Designing a minibinder against SsrA-binding protein

The target is bacterial SsrA-binding protein: MPTLATNPRAKYDYHILETYEAGLVLTGYEVKAIKTGLISLKGSYVAIKNEEVWLINAFIPPYQPKNTPADYQPDRTRKLLLNKKEIKGLIGRSKQKGLTLIPLRVYTKKGKIKLGFALGRGKKQFDKRRKIKERENKRTIDRALREK

The starting binder is: ELLFFNKNFAMFRLSKKIAKKVKKKFKKNPKVDIIYPFKLKGKWRLFIIFKKGLSSKEIKKLLKEIIKYVKKQ

Here is the predicted structure of the unmutated complex.
């Protein structure tokens, strides 16, 4: 299966408990962009709202500006397509404390674009490391500003 | 300002005027497939889509050339 994009940071931050495959609701110009590899999963996540599953902050740049509506949002929220059994399972599991839905990769399967995502738990020593990582990210930005 | 890049594309935050100058300078560059300014959430961006098969080093070199050109403007 050709992989079009990955989210390599997911496995650094989480123990992967279960993986899922979903379709995506996309426009024609988004399909064209993704099939040429024009998608970034950096900073993206999966969320459940009103019993639907959504990919948030995935970035699909305009492939050709002439062929893209002027009001297109490259980081728009996109609906994921899953069967009802999977959605019900995700709703139940996602309510558990410490579990997160993480995009893993975008690929093609039989000509259709799919998202691989996971139910993951922050690594065991990581409740403290997550707080430290958040402080380190802030300090990294602050340090870069001071080094000037 | 370079906002992000990967093996396939990059995005800069630039004024409309500078983004158009960069597009004109680099649109025929052999490493560039497509380059265009685009307004996103009220702010101008420059998108650059690379030719297929560029190495990480080639991409970084192209981006450094663009940054150097922007700083001269």
């Amino acid at each position: 299966m050709p992989t079009l994009a990955t989210n390599p940071r997911a496995k650094y931050d989480y123990h992967i408990l279960e993986t899922y495959e979903a379709g995506l609701v996309l426009t024609g110009y988004e399909v064209k962009a993704i099939k040429t590899g024009l998608i970034s999963l950096k900073g993206s996540y999966v969320a459940i709202k009103n019993e639907e599953v959504w990919l948030i902050n995935a970035f699909i740049p305009p492939y050709q500006p002439k062929n893209t509506p002027a009001d297109y949002q490259p980081d728009r929220t996109r609906k994921l397509l899953l069967n009802k059994k999977e959605i019900k399972g995700l709703i139940g599991r996602s309510k558990q404390k410490g579990l997160t839905l993480i995009p893993l990769r975008v690929y093609t399967k039989k000509g259709k674009i799919k998202l691989g995502f996971a139910l993951g738990r922050g690594k065991k020593q990581f409740d403290k490391r997550r707080k430290i990582k958040e402080r380190e990210n802030k300090r990294t930005i602050d340090r870069a500003l001071r080094e000037k | 300002e370079l906002l992000f890049f990967n093996k396939n594309f990059a995005m800069f935050r630039l004024s409309k005027k500078i983004a158009k100058k960069v597009k004109k300078k680099f649109k025929k560059n052999p490493k560039v497939d497509i380059i265009y300014p685009f307004k996103l959430k009220g702010k101008w961006r420059l998108f650059i889509i690379f030719k297929k098969g560029l190495s990480s080093k080639e991409i970084k070199k192209l981006l450094k050339e663009i940054i150097k050109y922007v700083k001269k403007q």

All structures and changes in binding described here are computed predictions, not measurements.

1. If the binder undergoes F9L, its complex with the target is predicted to form less readily. Binder F9, on strand 2, rests against target L38, I39 and P61. The mutant cannot be placed reliably, so its contacts are unknown, but leucine may fit this hydrophobic patch less well than a flat phenyl ring. The starting design remains the incumbent, the best so far.

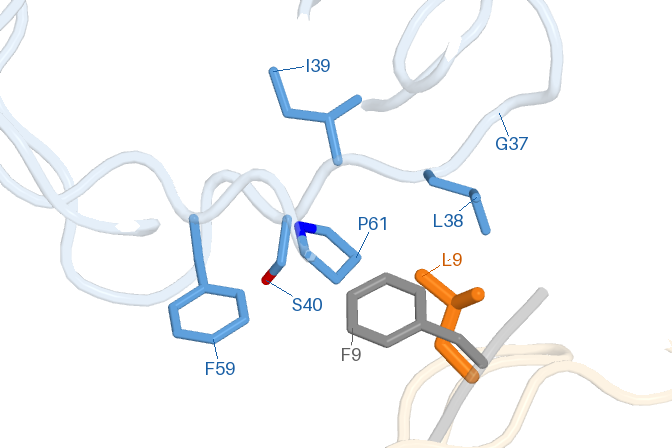
F9L overlaid on the earlier pose, with the old side chain gray, the new one orange, and target residues including L38, I39 and P61 blue. Each close-up shows one of several predicted models, with close polar atoms joined by dashes; the description keeps to bonds found in a majority of the models.

2. The K41R variant is expected to bind the target more avidly than the incumbent. At this binder loop position, both lysine and arginine form a salt bridge with target D75. Arginine's broad guanidinium group may pair better with the carboxylate. K41R is carried forward.

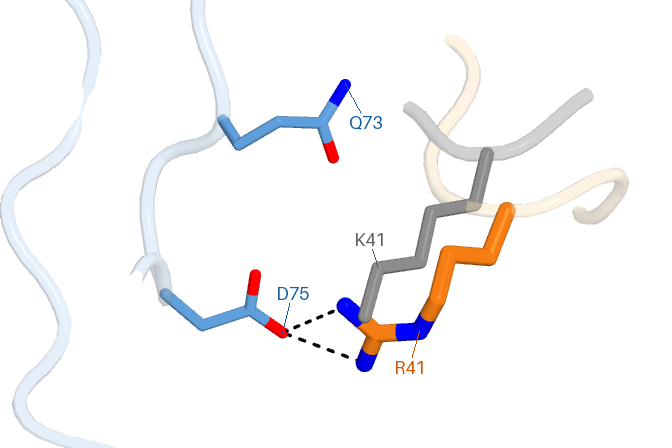
K41R beside target Q73 and D75.

3. Note that K64R is expected to leave the strength of the complex about unchanged. This is the same exchange of positive side chains, but on binder helix 2, where neither has a lasting partner on the target. The incumbent stays.

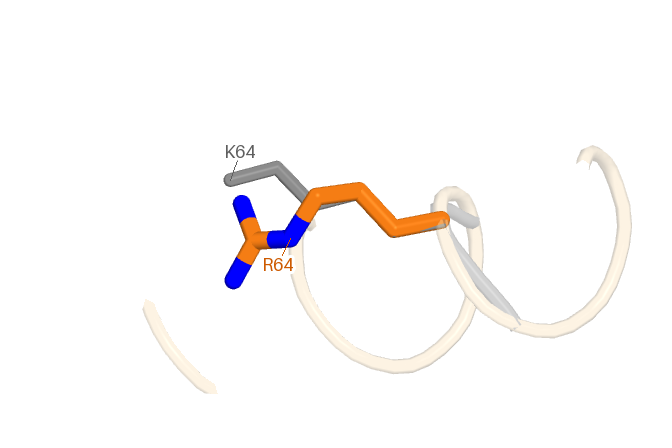
K64R, with no target residue near enough to show.

4. In terms of predicted binding, Y36F is neither a gain nor a loss. Binder Y36, on strand 3, lies against target P62 and P65 and hydrogen-bonds to the P62 backbone. Phenylalanine keeps the proline contacts without the bond, while binder F4 moves from target F59 to K42. The hydroxyl seems dispensable, but the edit is not adopted.

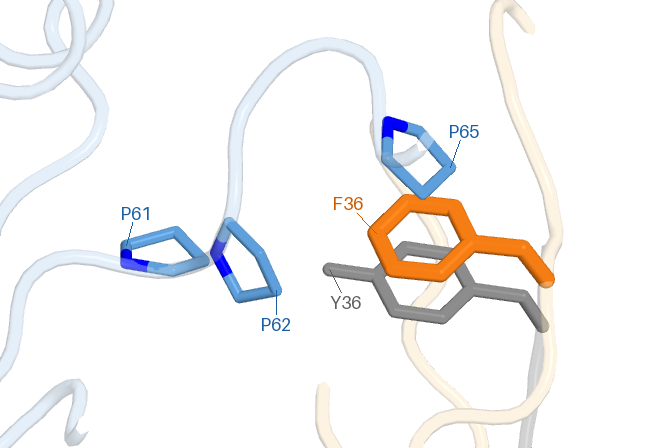
Y36F with target P61, P62 and P65.

5. The binder with F38W is predicted to outbind the incumbent. On binder strand 3, F38 touches target P74, whereas tryptophan spreads across target P62, P65, T68, P69, A70 and Y72 and hydrogen-bonds to the Y72 backbone. Binder I34 and L40 also reach target Y63 and Q73, respectively, and binder F4 loses target F59. Fuller coverage of the proline-rich loop may be what helps in this particular background. F38W is kept.

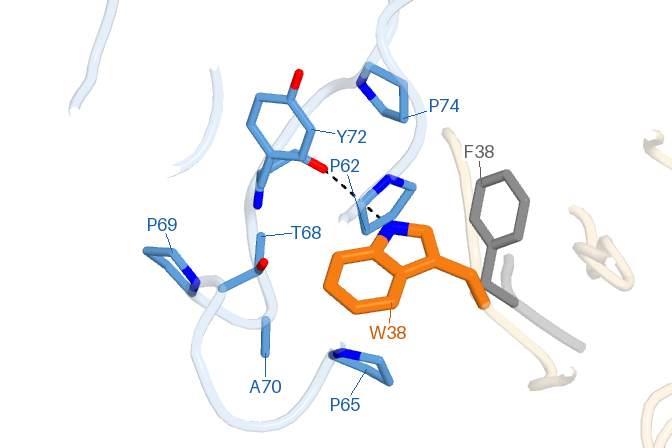
F38W among target P62, P65, T68, P69, A70, Y72 and P74.

6. If the binder undergoes F4I/F5W, the complex is expected to form more readily. Both edits lie on strand 1. Binder position 4 trades target S40 and K42 for F59, a natural partner for isoleucine, and binder W5 grazes target L145 where F5 had no lasting contact. Binder N6 gains a hydrogen bond to the target I39 backbone, while binder W38 stops resting on target Y72. Neither edit can be credited alone, and both go forward.

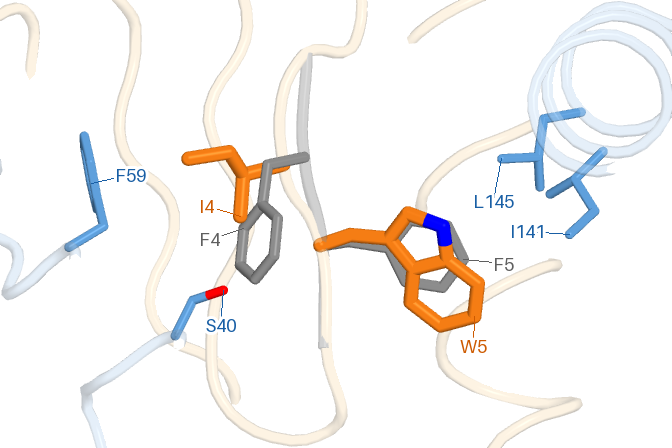
F4I/F5W with target S40, F59, I141 and L145.

7. The I34M/L40V variant is predicted to bind more avidly than the incumbent. On binder strand 3, methionine keeps target Y63 and extends to P65, while the shorter valine keeps target P74 but gives up Q73. Binder W38 picks up contact with target Y72 and P74 and a hydrogen bond to the Y72 backbone. Binder R41 loses a hydrogen bond to target Q73, and binder I49 leaves target Y63. Together the edits may seat the strand better against the loop, and both are retained.

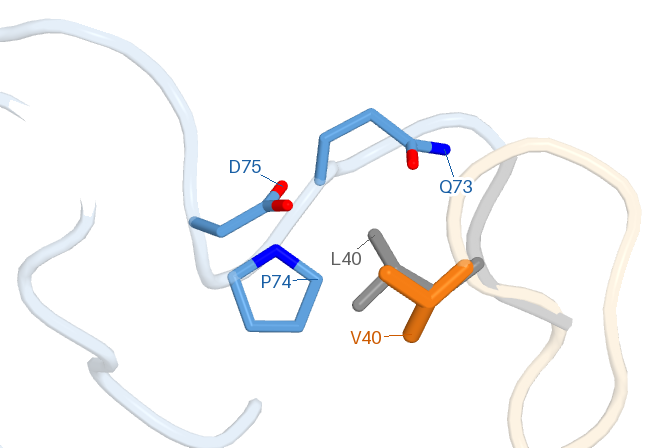
L40V near target Q73, P74 and D75.

8. Note that S56E is expected to leave binding much as it is. Neither serine nor glutamate engages the target steadily from binder helix 2. Binder W38 no longer lies against target Y72, at no evident cost. The edit is set aside.

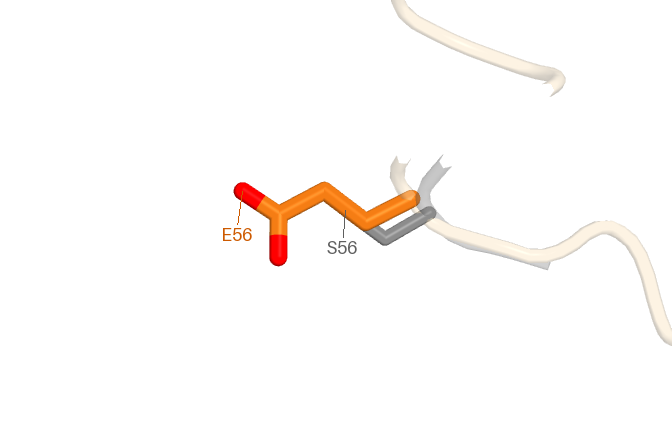
S56E, with no target residue in range.

9. In terms of modelled binding, L3V/W38Y is level with the incumbent. Binder position 3, on strand 1, has no stable target contact either way. Tyrosine at binder position 38 covers less of the loop, keeping target P62 and P65 and bonding to the backbone of P69 instead of Y72. The pose shifts, binder R41 rearranges its contacts with target Q73 and D75, and binder K64 meets target L145. A smaller ring appears tolerable, but neither edit is kept.

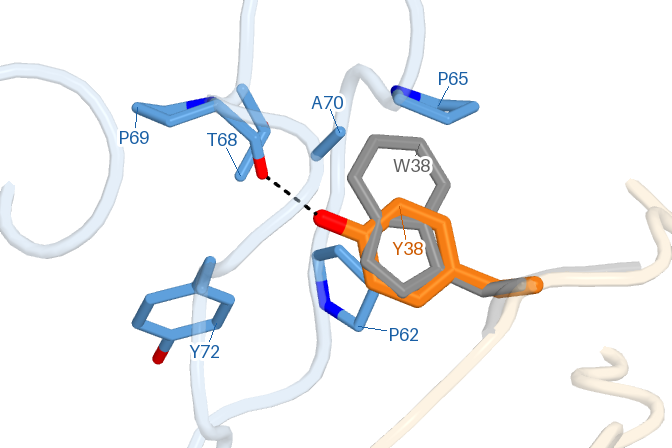
W38Y with target P62, P65, T68, P69, A70 and Y72.

10. The binder with W38K is predicted to underperform the incumbent. Of tryptophan's broad footprint, lysine retains only target P62. Binder R41 also loses a backbone hydrogen bond with target Q73 and its close packing against D75. A flexible, charged chain is probably a poor substitute for an aromatic face against prolines. The incumbent stands.

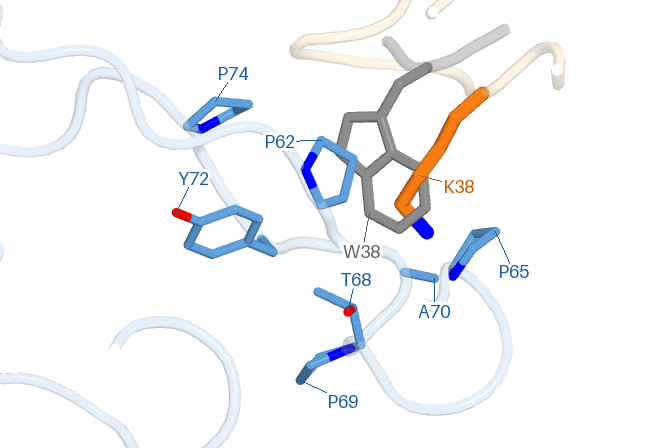
W38K facing target residues including P62, P65, Y72 and P74.

11. If the binder undergoes W38F, the complex is predicted to form more readily. Phenylalanine keeps target P62, P65, A70 and Y72 but gives up T68, P69, P74 and the backbone bond. Binder R41 exchanges its backbone hydrogen bond with target Q73 for another bond to that residue and loses its packing against target D75. These contacts do not readily explain the gain. The edit reverses mutant 5, which suggests that the intervening edits have changed which ring fits best. W38F is carried forward.

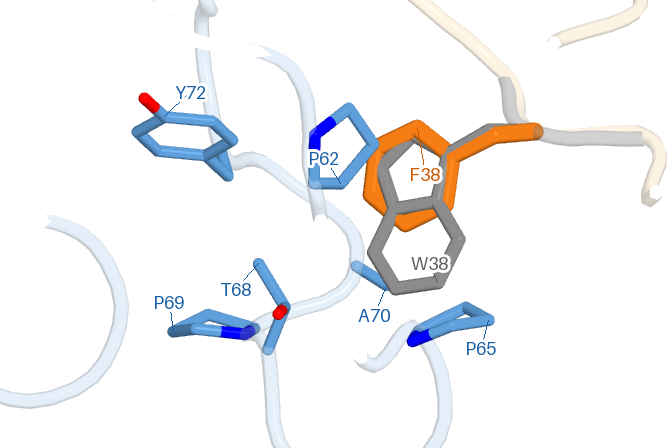
W38F beside target P62, P65, T68, P69, A70 and Y72.

12. The M11S variant is predicted to bind less avidly than the incumbent. Binder M11, on strand 2, leans on target F59, whereas serine makes no lasting contact and is probably too short to cover the ring. Binder R45 now touches target F59, apparently without making up the loss. M11 stays.

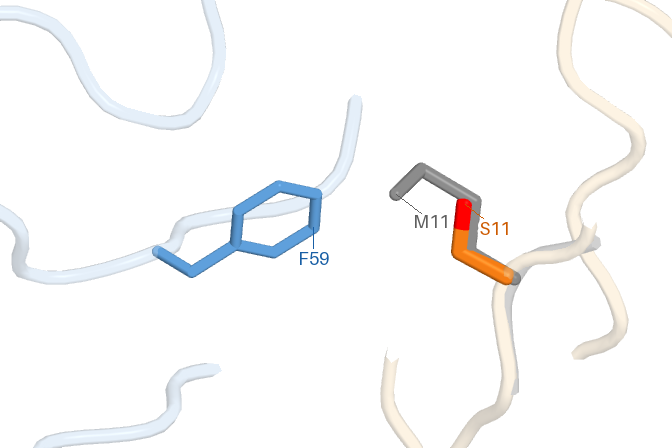
M11S next to target F59.

13. Note that K71A is expected to make little difference to the complex. Neither residue holds a target contact from binder helix 2, so removing this charge takes nothing obvious from the interface. The incumbent is unchanged.

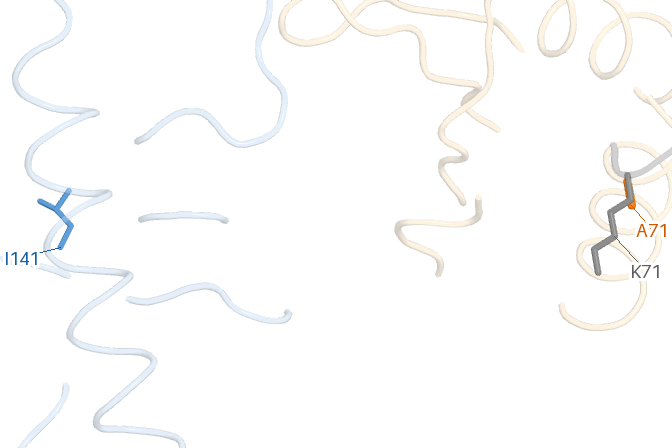
K71A with target I141.

14. In terms of predicted binding, N6W/K52L is a large step backward. Binder N6, on strand 1, only brushes target I39 and S40, and binder K52, in a loop, brushes target T36. No dependable pose emerges for the mutant. Tryptophan might crowd the interface, but the effects of the edits cannot be separated. Both are dropped.

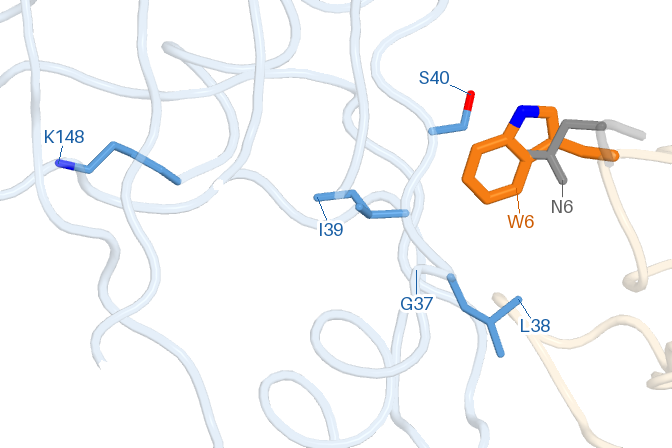
N6W near target G37, L38, I39, S40 and K148.

15. The binder with R41S/I49W is predicted to fall far short of the incumbent. Serine only skims target Q73 and D75, losing arginine's hydrogen bond and salt bridge. On binder strand 4, W49 keeps target L38, extends to P62 and P65, and bonds to the P62 backbone, while binder Y36 loses its hold on that proline. Binder M34 shifts from target Y63 to P65, and binder F38 gains target T68. The lost charge pair, competition for the prolines, or both may be responsible. Neither edit is kept.

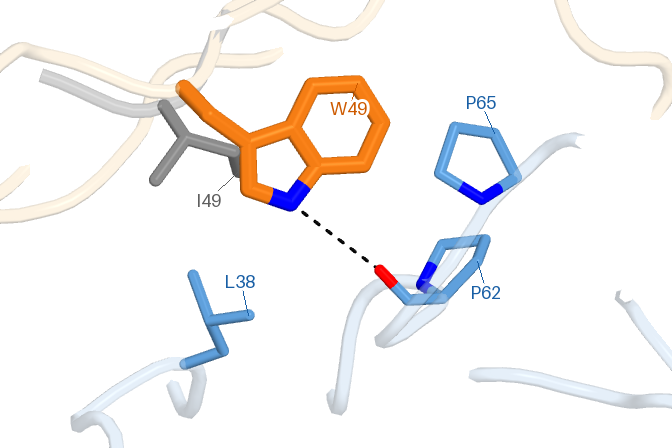
I49W with target L38, P62 and P65.

16. If the binder undergoes F9W, the complex is expected to form less readily. Both rings touch target L38, I39, S40, F59 and P61. Binder I49 gains target Y63, but binder R41 loses its hydrogen bond and packing with target Q73. The local contacts do not explain the decline, though together with F9L it suggests a site that suits phenylalanine's size and shape. F9 stays.

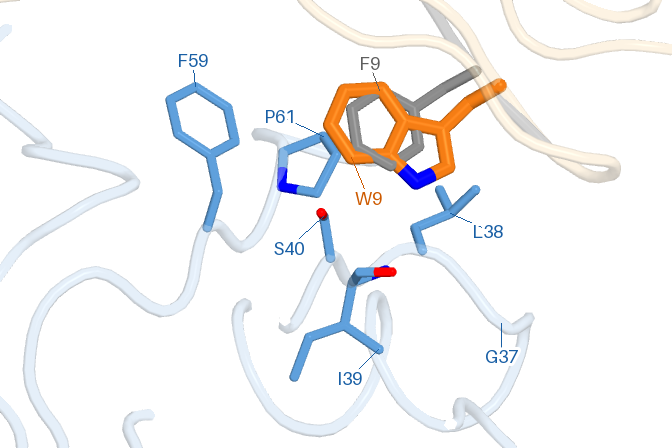
F9W among target G37, L38, I39, S40, F59 and P61.

17. The E1W variant is predicted to bind about as well as the incumbent. At the start of binder strand 1, neither residue settles against the target, so the added hydrophobic surface seems to go unused. The edit is not retained.

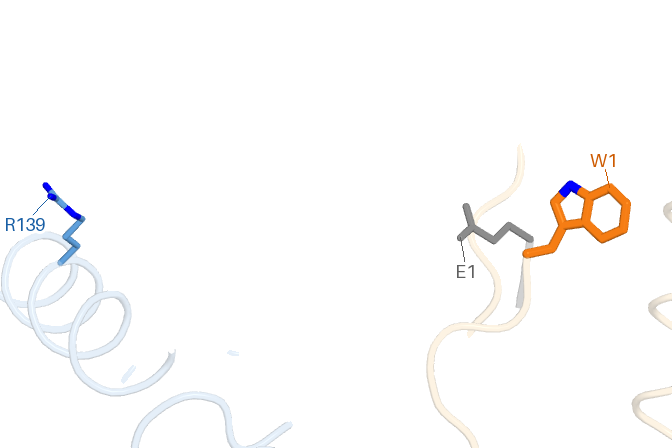
E1W with target R139.

18. Note that M11E/L63F is expected to leave the complex about as strong as before. Binder E11 lies against target F59 as methionine does, while binder position 63, on helix 2, has no steady contact in either form. Glutamate's methylene groups may supply the reach that serine lacks, although compensation by L63F cannot be excluded. The incumbent stays.

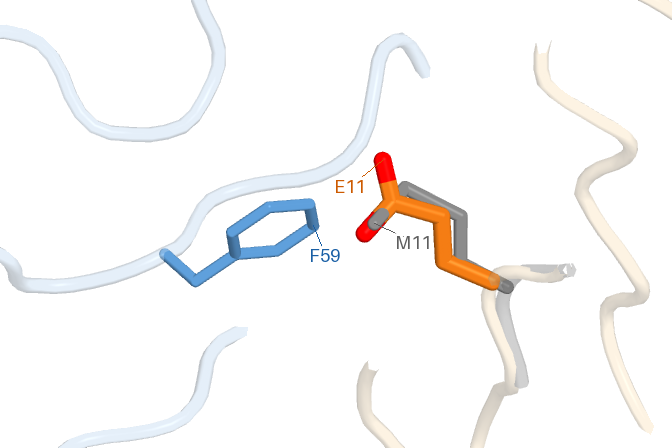
M11E beside target F59.

The best design overall is mutant 11, which carries F4I/F5W/I34M/L40V/K41R. It is predicted to bind far better than the starting design, and its interface is modelled with confidence.

Its sequence is: ELLIWNKNFAMFRLSKKIAKKVKKKFKKNPKVDMIYPFKVRGKWRLFIIFKKGLSSKEIKKLLKEIIKYVKKQ

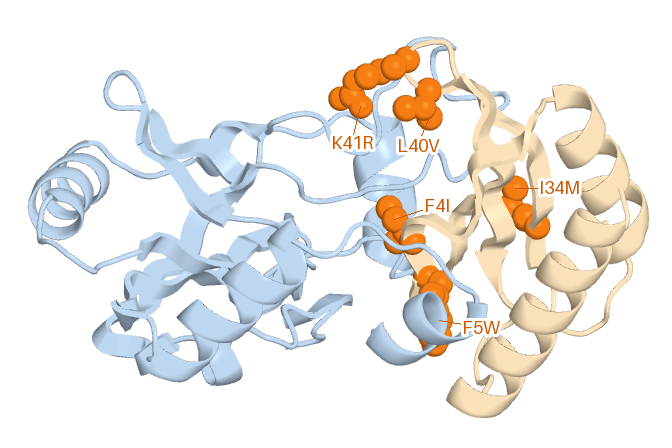
The final complex, with the target pale blue, the binder pale orange, and side chains that differ from the start as orange spheres.

The predictions favor a hydrophobic sheet laid against the target's loops. Binder F9 covers target L38, I39, S40, F59 and P61, and phenylalanine is preferred there to leucine or tryptophan. Binder I4, M11 and F47 also meet target F59, with position 11 apparently needing enough length to reach it. Nearby, binder I49 rests on target L38 and binder N8 bonds to the target G37 backbone.

Along the target's proline-rich loop, the predictions favor aromatic rings at binder positions 36 and 38, flanked by M34 and V40. Tyrosine or phenylalanine serves at 36, while the preferred ring at 38 depends on the rest of the binder and is phenylalanine in the final design. Arginine at binder position 41 is the favored partner for target Q73 and D75.

The predictions argue against lysine at binder position 38, serine at 11, and especially the pairs N6W/K52L and R41S/I49W. Edits confined to positions that never engage the target bring no predicted gain.